Swapping residues in an antibody Fv against ribonuclease P protein component 4

Our target was ribonuclease P protein component 4 from Nanoarchaeota: MKQKKSKYIYDNIAIDRIRYLYKLSIENIDNIDLSRRYIFILWKIKNKARIRLPDDIRNKFCKRCYTPWIIGKTLRIRIRKGRIIYSCLYCGKVKRFIIRKNLKNI

The starting Fv, numbered sequentially along each chain, was: VH: QVQLLQSGAELVRPGASVTLSCKASGYTFTSYDMHWVKQTPVRGLDWIGAFLPGIGASASNQKVKGRAILTADKSSSTAYMELRSLTSEDSAVYYCTRSRPGGAMDVWGTGTTVTVSS VL: DVLMTQTPLSLPVSLGGQASISCRSSQSLDDDDDYNDLEWYLQKPGQSPKLLIYKVSNRFSGVPDRFSGSGSGTDFTLKISRVETEDLGVYYCFQYPFMSGTFGGGTKLEIK

The two are predicted to dock like this:
């Protein structure tokens, strides 16, 4: 019974579906609307399950237009002093990450 | 010239449904998402949802989930919102407005007034 | 769901004065993203809303340079220098993250 199962079991099922949909989105990148539809669906699953996306997927698509990010095709990455800058080539959204201090000595 | 032409005012009874239309012209209909926005004097603007013709899907806010059905007819470049199980709280002006995927709502319709009366 | 808290609710100003409107998002993102696609809209009396600012600080076509947007993270500001009568109306901030659009509650700009 779903009510008697731990949230851990439900979350793992949702994560498996999310990973499969992400794989489909990448495999279909030449049909960008279909690819975006797969990202849209996985986002709905994540919200319905009230879980966090897997770390290996979380920053691999645009959260504004749902385009999966492939460097050189749908994503441009630049490094400016102290920041990593992602530019979505489909909608133009810019996302910036601050380079963490504990990584500066590597 | 880009235009969003909205259907005329509606007077409806509580418990009924209403379907509002938004006819687009002057641009490629399927290249833009269509949003629906509710306005009341008390709450101001409330985003209802959007239909995304590029991916053939829609999204709506939690307050109207299950009651708002967003569709479109690509051949007539017309977006539709059906709002079911109406109450007096649904009395409002409803706007359609377009955006590019990932973009802002740059063109707005003139609004349709819906009055739900007992 | 993101909640947008907009302050003040009513903002009386003198013509030629400066106005500042604040918008605060309730959601803290999981990512190290310091940019948002926050938008500002103006609705003048008897008119449909119109886009003023997109991507936090970009003025839409035809918007005078006395409008400026700024902010990051969860805190955003719209500033209007040299307020004119055509600037009067209700201002709304808007955010559309993750298929869930949210307007702020609105700020009515009016003459003292």
């Amino acid at each position: 019974m779903k009510q008697k199962k731990s949230k851990y079991i439900y979350d793992n099922i949702a994560i498996d579906r999310i990973r499969y949909l992400y794989k489909l989105s990448i495999e279909n990148i030449d049909n960008i609307d279909l690819s975006r539809r797969y990202i849209f669906i996985l986002w709905k699953i994540k919200n319905k399950a009230r879980i966090r996306l897997p770390d290996d997927i979380r920053n691999k698509f645009c959260k504004r237009c749902y385009t999966p990010w492939i460097i050189g095709k749908t994503l441009r990455i630049r490094i400016r002093k102290g920041r990593i800058i992602y530019s979505c080539l489909y909608c133009g959204k810019v996302k910036r990450f601050i380079i963490r201090k504990n990584l500066k000595n590597i | 010239q880009v235009q969003l032409l909205q259907s005329g005012a509606e007077l409806v009874r509580p418990g009924a449904s209403v379907t509002l239309s938004c006819k687009a012209s002057g641009y490629t209909f399927t290249s833009y998402d269509m949003h629906w926005v509710k306005q009341t004097p008390v709450r101001g603007l409330d985003w209802i949802g959007a239909f995304l013709p590029g991916i053939g899907a829609s999204a709506s806010n939690q307050k109207v989930k299950g009651r708002a059905i967003l569709t479109a007819d690509k051949s007539s470049s017309t977006a539709y919102m059906e709002l079911r199980s109406l109450t007096s709280e649904d009395s409002a002006v409803y706007y359609c407005t377009r955006s590019r995927p990932g973009g802002a709502m740059d063109v707005w319709g003139t609004g349709t007034t819906v009055t739900v009366s007992s | 769901d993101v909640l947008m808290t907009q302050t003040p609710l009513s903002l009386p100003v003198s013509l030629g004065g400066q106005a500042s409107i604040s918008c605060r998002s309730s959601q803290s993102l999981d990512d190290d993203d310091d940019y948002n696609d926050l938008e500002w809209y103006l609705q003048k009396p008897g008119q449909s809303p119109k886009l003023l600012i997109y991507k936090v600080s970009n003025r839409f076509s035809g918007v005078p340079d006395r409008f400026s947007g700024s902010g990051s993270g969860t805190d955003f500001t719209l500033k209007i220098s040299r307020v004119e009568t055509e600037d009067l109306g209700v201002y709304y901030c808007f955010q559309y993250p993750f298929m869930s659009g949210t307007f702020g509650g609105g700020t009515k700009l009016e003459i003292k």

Binding was never measured, and every structure and effect described here is a computer prediction.

1. We began with L:D37T and L:E39T (L: marks the light chain, H: the heavy, and target residues have no prefix). L:Asp37 had formed a salt bridge with Lys93 and leaned on Arg64, while L:Glu39 paired with Arg64. The mutant underperformed badly in silico. It had no reliable pose, probably because neutral threonines could not balance this basic patch.

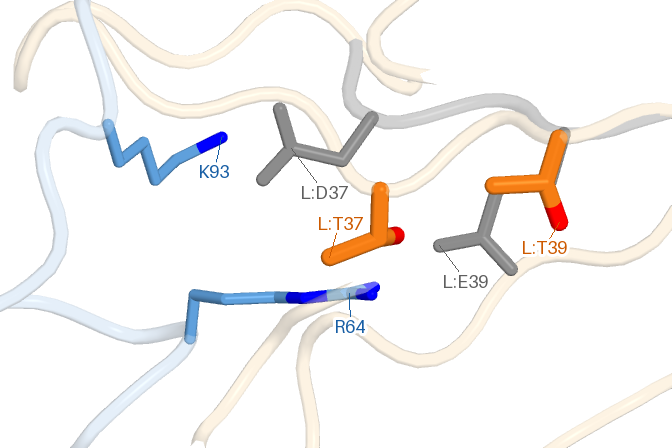
L:D37T and L:E39T are overlaid on the parent pose near Arg64 and Lys93, with old side chains gray, new ones orange and target residues blue. In every panel, a dashed line is a polar contact in that particular model; only those that persist from model to model count as bonds in the text.

2. Next came H:L52F and H:G102I. H:Leu52 had made no consistent contact, and the H:Gly102 backbone hydrogen-bonded to Arg64. Predicted binding was much weaker, and the model could not place the Fv with confidence. A branched side chain may have distorted CDR-H3, though the phenylalanine could also have been responsible.

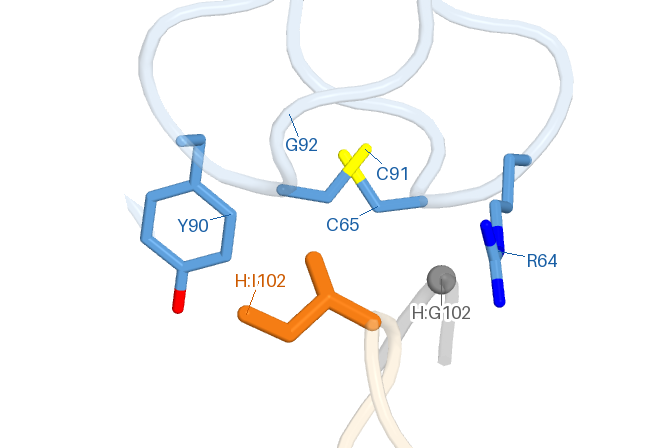
H:G102I is shown with Arg64, Cys65, Tyr90 and Cys91.

3. H:G103L and L:M99P altered a glycine whose backbone bonded to Arg64 and a methionine resting on Phe40 and Tyr66. The modelled interface deteriorated sharply, leaving no trustworthy pose. Crowding near Arg64 or losing methionine's reach to the aromatic rings could each explain it.

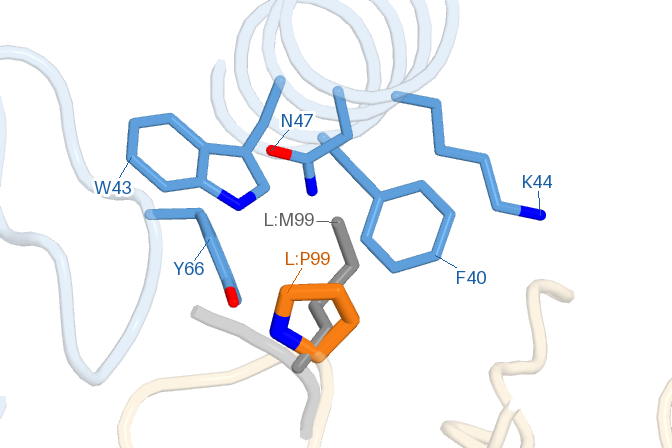
L:M99P is overlaid on the parent pose beside Phe40, Trp43 and Tyr66.

4. We then came to H:G54R and L:Y35E. H:Gly54 had only grazed Asp33, and L:Tyr35 had no regular partner. This mutant was a better predicted binder and became the parent sequence. H:Arg54 lay against Asp33 and formed a salt bridge, while L:Glu35 made no lasting contact. The new charge pair was the likelier cause, but extra negative charge may also have suited so basic a target.

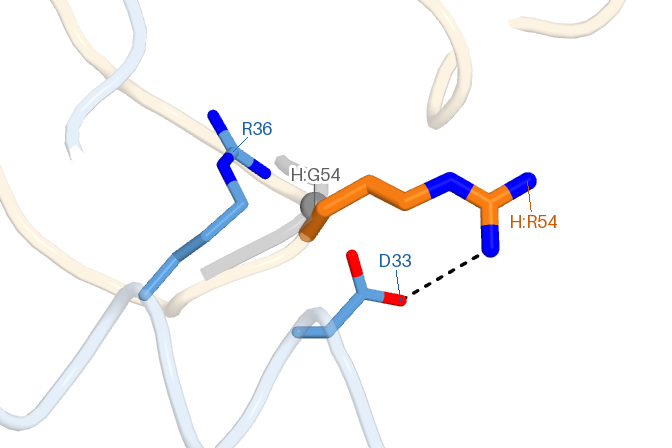
H:G54R is shown with Asp33 and Arg36.

5. L:D37L and L:F98L replaced the aspartate paired with Lys93 and a phenylalanine lying against Trp43 and Lys63. Predicted binding was greatly reduced. L:Leu98 kept those neighbors and added backbone hydrogen bonds to them. L:Leu37 touched Arg64 and Lys93 but could offer no salt bridge, a plausible cost. Elsewhere, L:Asp32 paired with Lys63, while L:Tyr96 left Arg64 and H:Pro101 left Arg36.

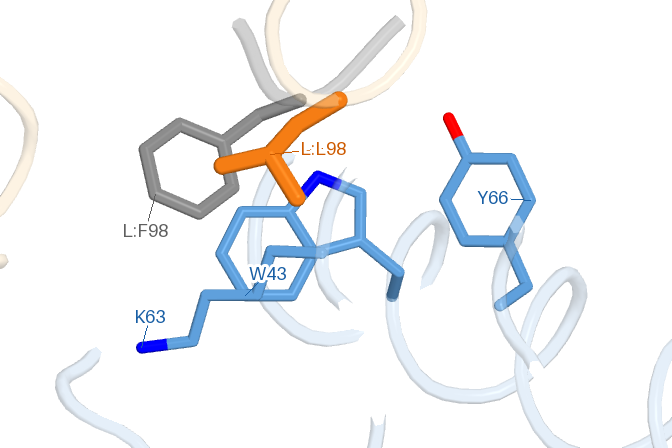
L:F98L is shown with Trp43, Lys63 and Tyr66.

6. L:D37K, on its own, reversed the charge of the aspartate beside Arg64 and Lys93. The result was a far poorer predicted binder with no dependable pose. Lysine was presumably repelled by its basic neighbors. Together with the threonine and leucine mutants, this suggested a preference for negative charge here.

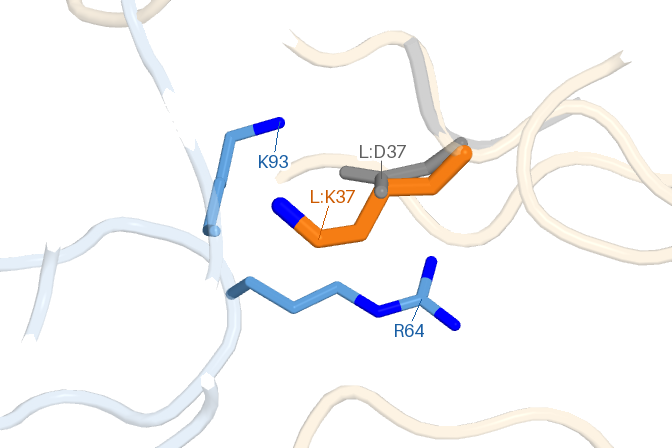
L:D37K is overlaid on the parent pose beside Arg64 and Lys93.

7. L:F98P exchanged the CDR-L3 phenylalanine that touched Trp43 and Lys63. The modelled interface improved, and the swap joined the parent sequence. L:Pro98 retained those partners and also reached Tyr66, although H:Pro101 lost touch with Arg36. Proline's compact, rigid ring may have held the loop in a shape that fitted the aromatic surface.

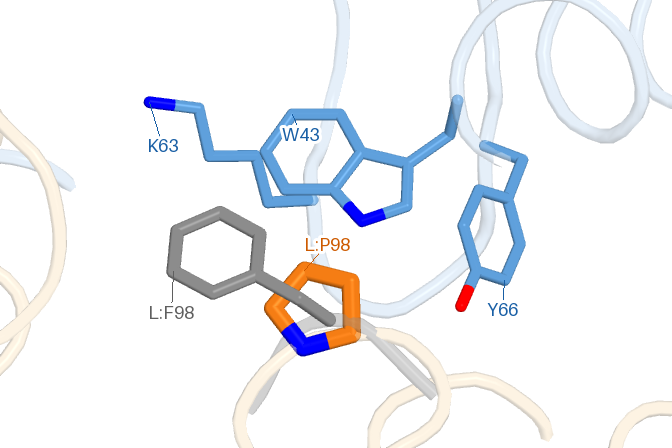
L:F98P is shown with Trp43, Lys63 and Tyr66.

8. With H:R54Y we changed the arginine lying against Asp33. Predicted binding fell steeply, and no convincing pose emerged. Tyrosine could not complement the aspartate's charge, and since glycine had been tolerated here, the ring's bulk probably mattered too.

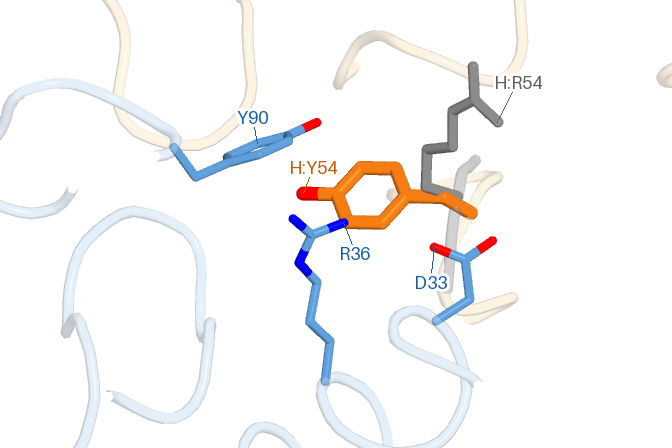
H:R54Y is shown with Asp33, Arg36 and Tyr90.

9. The next mutant combined H:A59Y and L:D31E. H:Ala59 had just brushed Phe40, and the L:Asp31 backbone bonded to Arg58. Predicted binding was essentially unchanged, so the parent sequence stayed. H:Tyr59 settled on Phe40, L:Glu31 formed salt bridges with Arg52 and Arg58, and nearby L:Asp30 and L:Asp33 paired with Lys95 and Lys93. However, L:Pro98 lost Tyr66. Exposed salt bridges compete with water, which may explain why they brought no net gain.

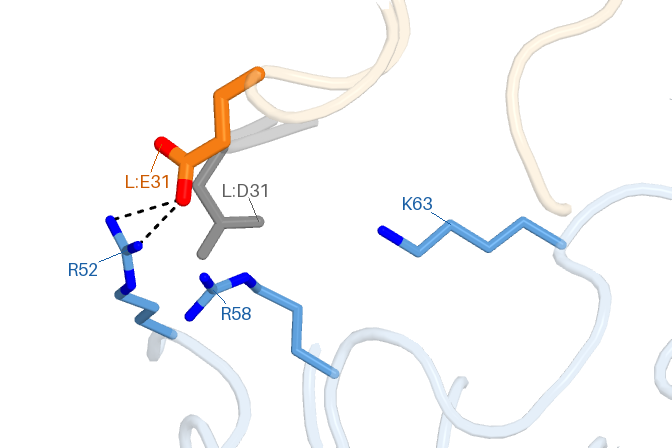
L:D31E is shown with Arg52, Arg58 and Lys63.

10. H:S58D and L:P98H replaced a serine whose backbone bonded to Lys44 and the proline against Trp43, Lys63 and Tyr66. The mutant was a much poorer predicted binder. H:Asp58 preserved the backbone bond, but L:His98 touched only Trp43, and L:Asp37 slipped off Arg64. Poorer packing at L:98 seemed the likelier culprit, despite a new salt bridge from L:Asp31 to Lys63.

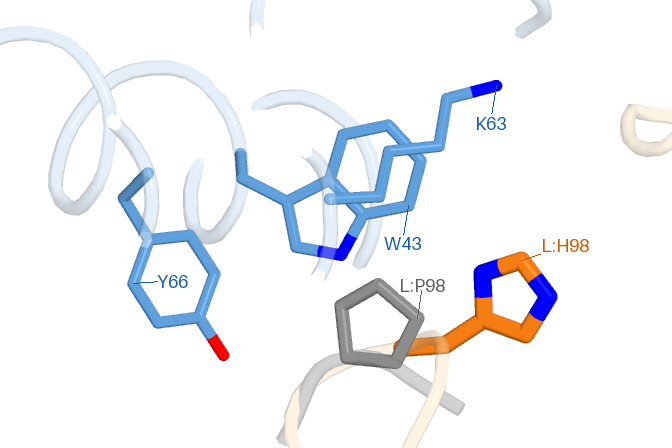
L:P98H is shown with Trp43, Lys63 and Tyr66.

11. H:G56Q and H:S58W changed CDR-H2 residues whose backbones bonded to Arg37 and Lys44, respectively. This mutant outperformed the parent sequence in silico, and both swaps were carried forward. The backbone bonds persisted, with no new side-chain contacts at either site. In the light chain, L:Asp32 met Arg58 and the L:Glu35 backbone bonded to Lys93, while L:Asp37 moved off Arg64. A subtle repositioning may have helped, but the contacts did not single out either swap.

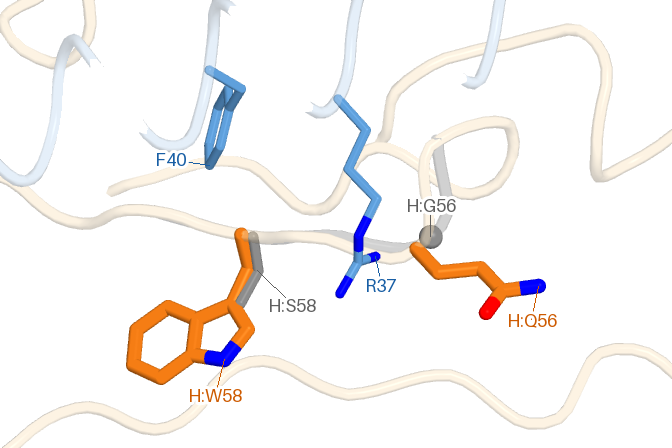
H:G56Q and H:S58W are shown with Arg37 and Phe40.

12. We turned to H:I55V and L:P98I. H:Ile55 had spanned Asp33, Arg36, Arg37 and Phe40, with a backbone bond to Arg37, and L:Pro98 touched Trp43, Lys63 and Tyr66. Predicted binding was far weaker. The shorter valine lost Asp33, Phe40 and the bond, whereas L:Ile98 kept proline's partners and added a backbone bond to Lys63. That pointed toward the valine, although losing proline's rigidity may have contributed.

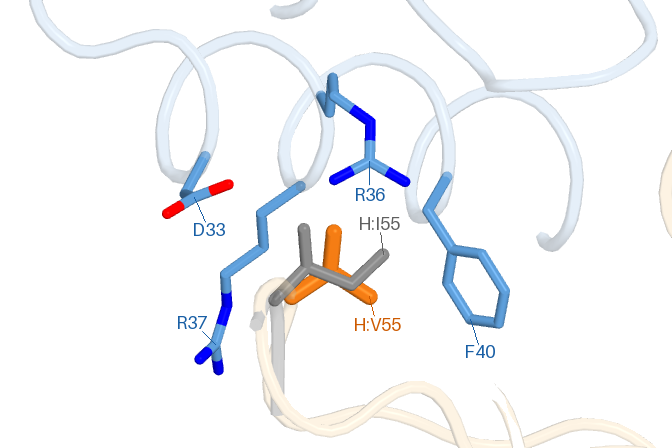
H:I55V is shown with Asp33, Arg36, Arg37 and Phe40.

13. L:E39K reversed the charge of the glutamate paired with Arg64. Predicted binding was reduced. L:Lys39 found no stable partner, H:Gly102 and H:Gly103 lost their bonds to Arg64, and that arginine ended up near H:Pro101 and the like-charged L:Lys55. The glutamate had apparently held Arg64 in position for the heavy chain.

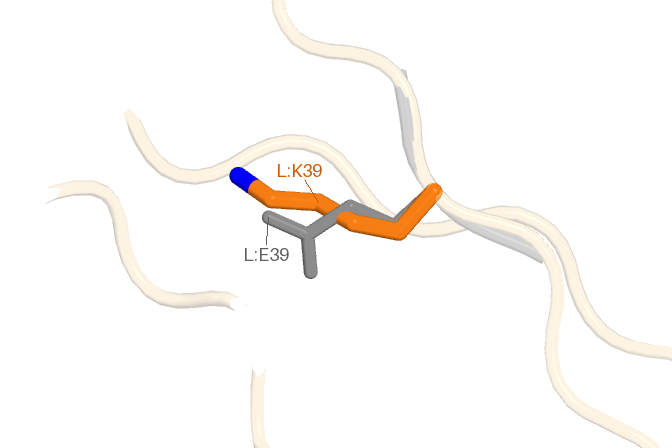
L:E39K is shown with the parent overlaid on the mutant's pose and no target residue near enough to draw.

14. H:P101L and L:P98F replaced the proline on Tyr90 and the proline on Trp43, Lys63 and Tyr66. The modelled interface deteriorated markedly. Yet H:Leu101 added Arg36 and Cys65, and L:Phe98 added Phe61 and backbone bonds. Meanwhile, H:Arg54 came close to the like-charged Arg36, and L:Asp32 left Arg58. That repulsion or looser loops may have outweighed the gains, and phenylalanine had already trailed proline at L:98.

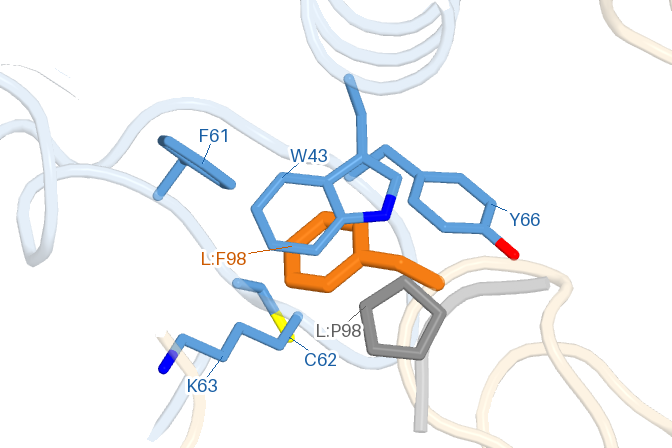
L:P98F is shown with Trp43, Phe61, Lys63 and Tyr66.

15. H:R54W substituted the arginine that formed a salt bridge with Asp33. The mutant underperformed by a wide margin in silico, and its placement was uncertain. As with tyrosine, a bulky neutral ring seemed ill suited to this charged spot.

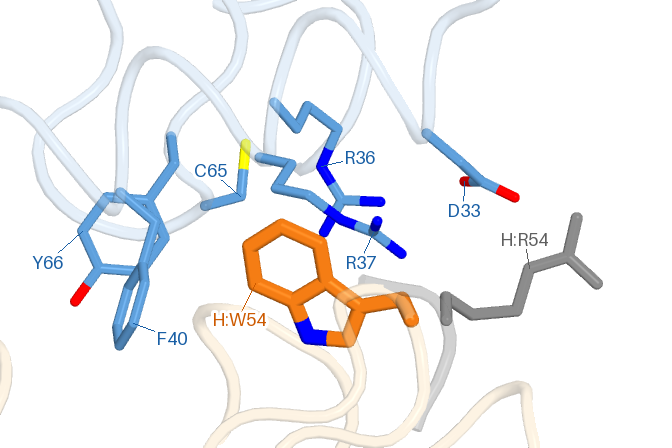
H:R54W is shown with Asp33, Arg36, Arg37 and Phe40.

16. H:R54K and H:I55T altered that same arginine and the neighboring isoleucine, which lay across the helix from Asp33 to Phe40. Predicted binding was greatly reduced, with no credible pose. Lysine kept the charge but lacked arginine's broad hydrogen-bonding head, and threonine was smaller and more polar than isoleucine. Either difference could have mattered.

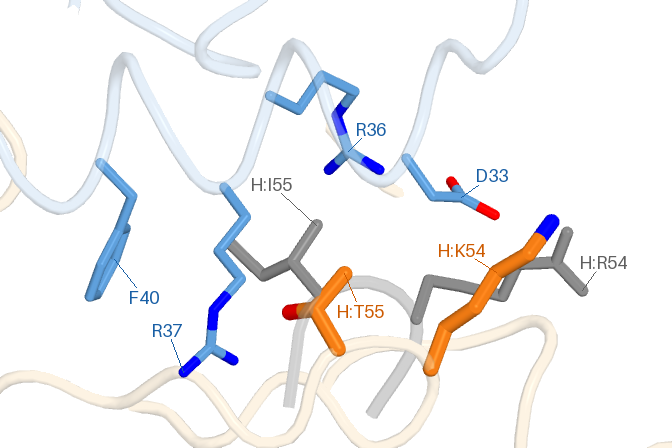
H:R54K and H:I55T are overlaid on the parent pose near Asp33, Arg36, Arg37 and Phe40.

17. H:P101M and H:G102M replaced the proline on Tyr90 and a glycine bonded to Arg64. This was a poorer predicted binder. H:Met101 extended to Cys65 and Cys91, and L:Pro98 gained a backbone bond to Trp43, but H:Met102 only skimmed Arg64 and Cys91. Its lost hydrogen bond probably counted for more than the added packing.

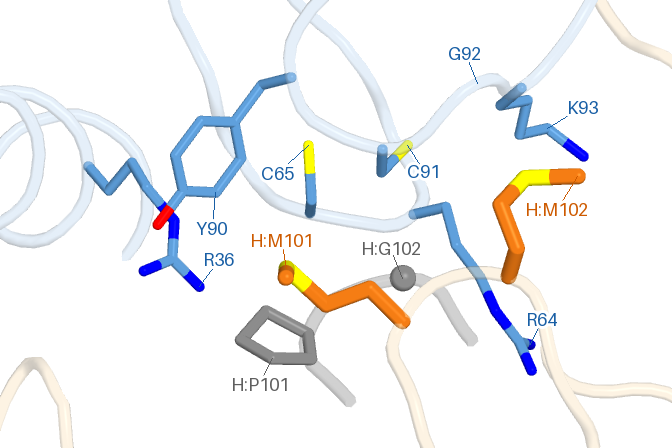
H:P101M and H:G102M are shown with Arg64, Cys65, Tyr90 and Cys91.

The best design was therefore mutant 11, carrying H:G54R, H:G56Q, H:S58W, L:Y35E and L:F98P. It had a confidently modelled interface and was a far better predicted binder than the starting Fv: VH: QVQLLQSGAELVRPGASVTLSCKASGYTFTSYDMHWVKQTPVRGLDWIGAFLPRIQAWASNQKVKGRAILTADKSSSTAYMELRSLTSEDSAVYYCTRSRPGGAMDVWGTGTTVTVSS VL: DVLMTQTPLSLPVSLGGQASISCRSSQSLDDDDDENDLEWYLQKPGQSPKLLIYKVSNRFSGVPDRFSGSGSGTDFTLKISRVETEDLGVYYCFQYPPMSGTFGGGTKLEIK

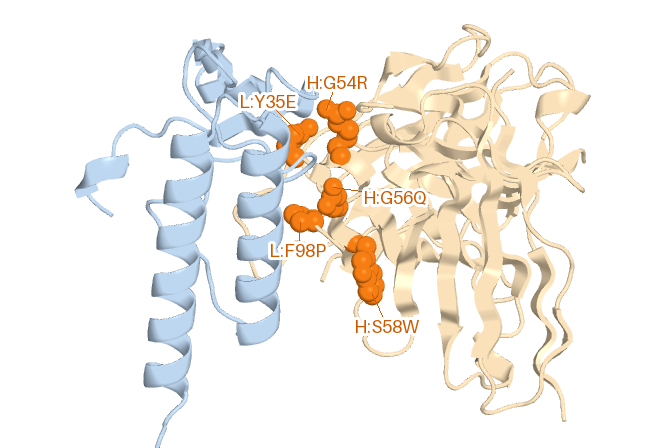
The final complex is shown with the target pale blue, the binder pale orange and side chains that differ from the start as orange spheres.

So what did this target want? Around Arg64, the predictions favored L:Glu39 for its salt bridge, L:Tyr96 for packing, and glycines at H:102 and H:103 for backbone hydrogen bonds, though the glycines were only replaced alongside other swaps. They also favored an acidic CDR-L1: L:Asp32 paired with Arg58 and Lys63, and L:Glu35 with Arg96. L:Asp37 was worth keeping, although it made no steady contact in the final model.

Along the target helix, the predictions favored arginine at H:54 opposite Asp33 and a full-sized isoleucine at H:55. H:Gln56 and H:Trp58 bonded through their backbones, so their side-chain requirements remained unclear. The aromatic patch of Phe40, Trp43 and Tyr66 took nonpolar partners, chiefly L:Pro98 and L:Met99, supported by H:Leu52 and H:Ala57, while H:Pro101 covered Tyr90.

The predictions argued against lysine at L:37 or L:39, aromatic rings at H:54, shortening H:55, and adding bulk to CDR-H3. Extra contacts alone did not reliably improve predicted binding, which seemed to depend more on matched charges and loop shape.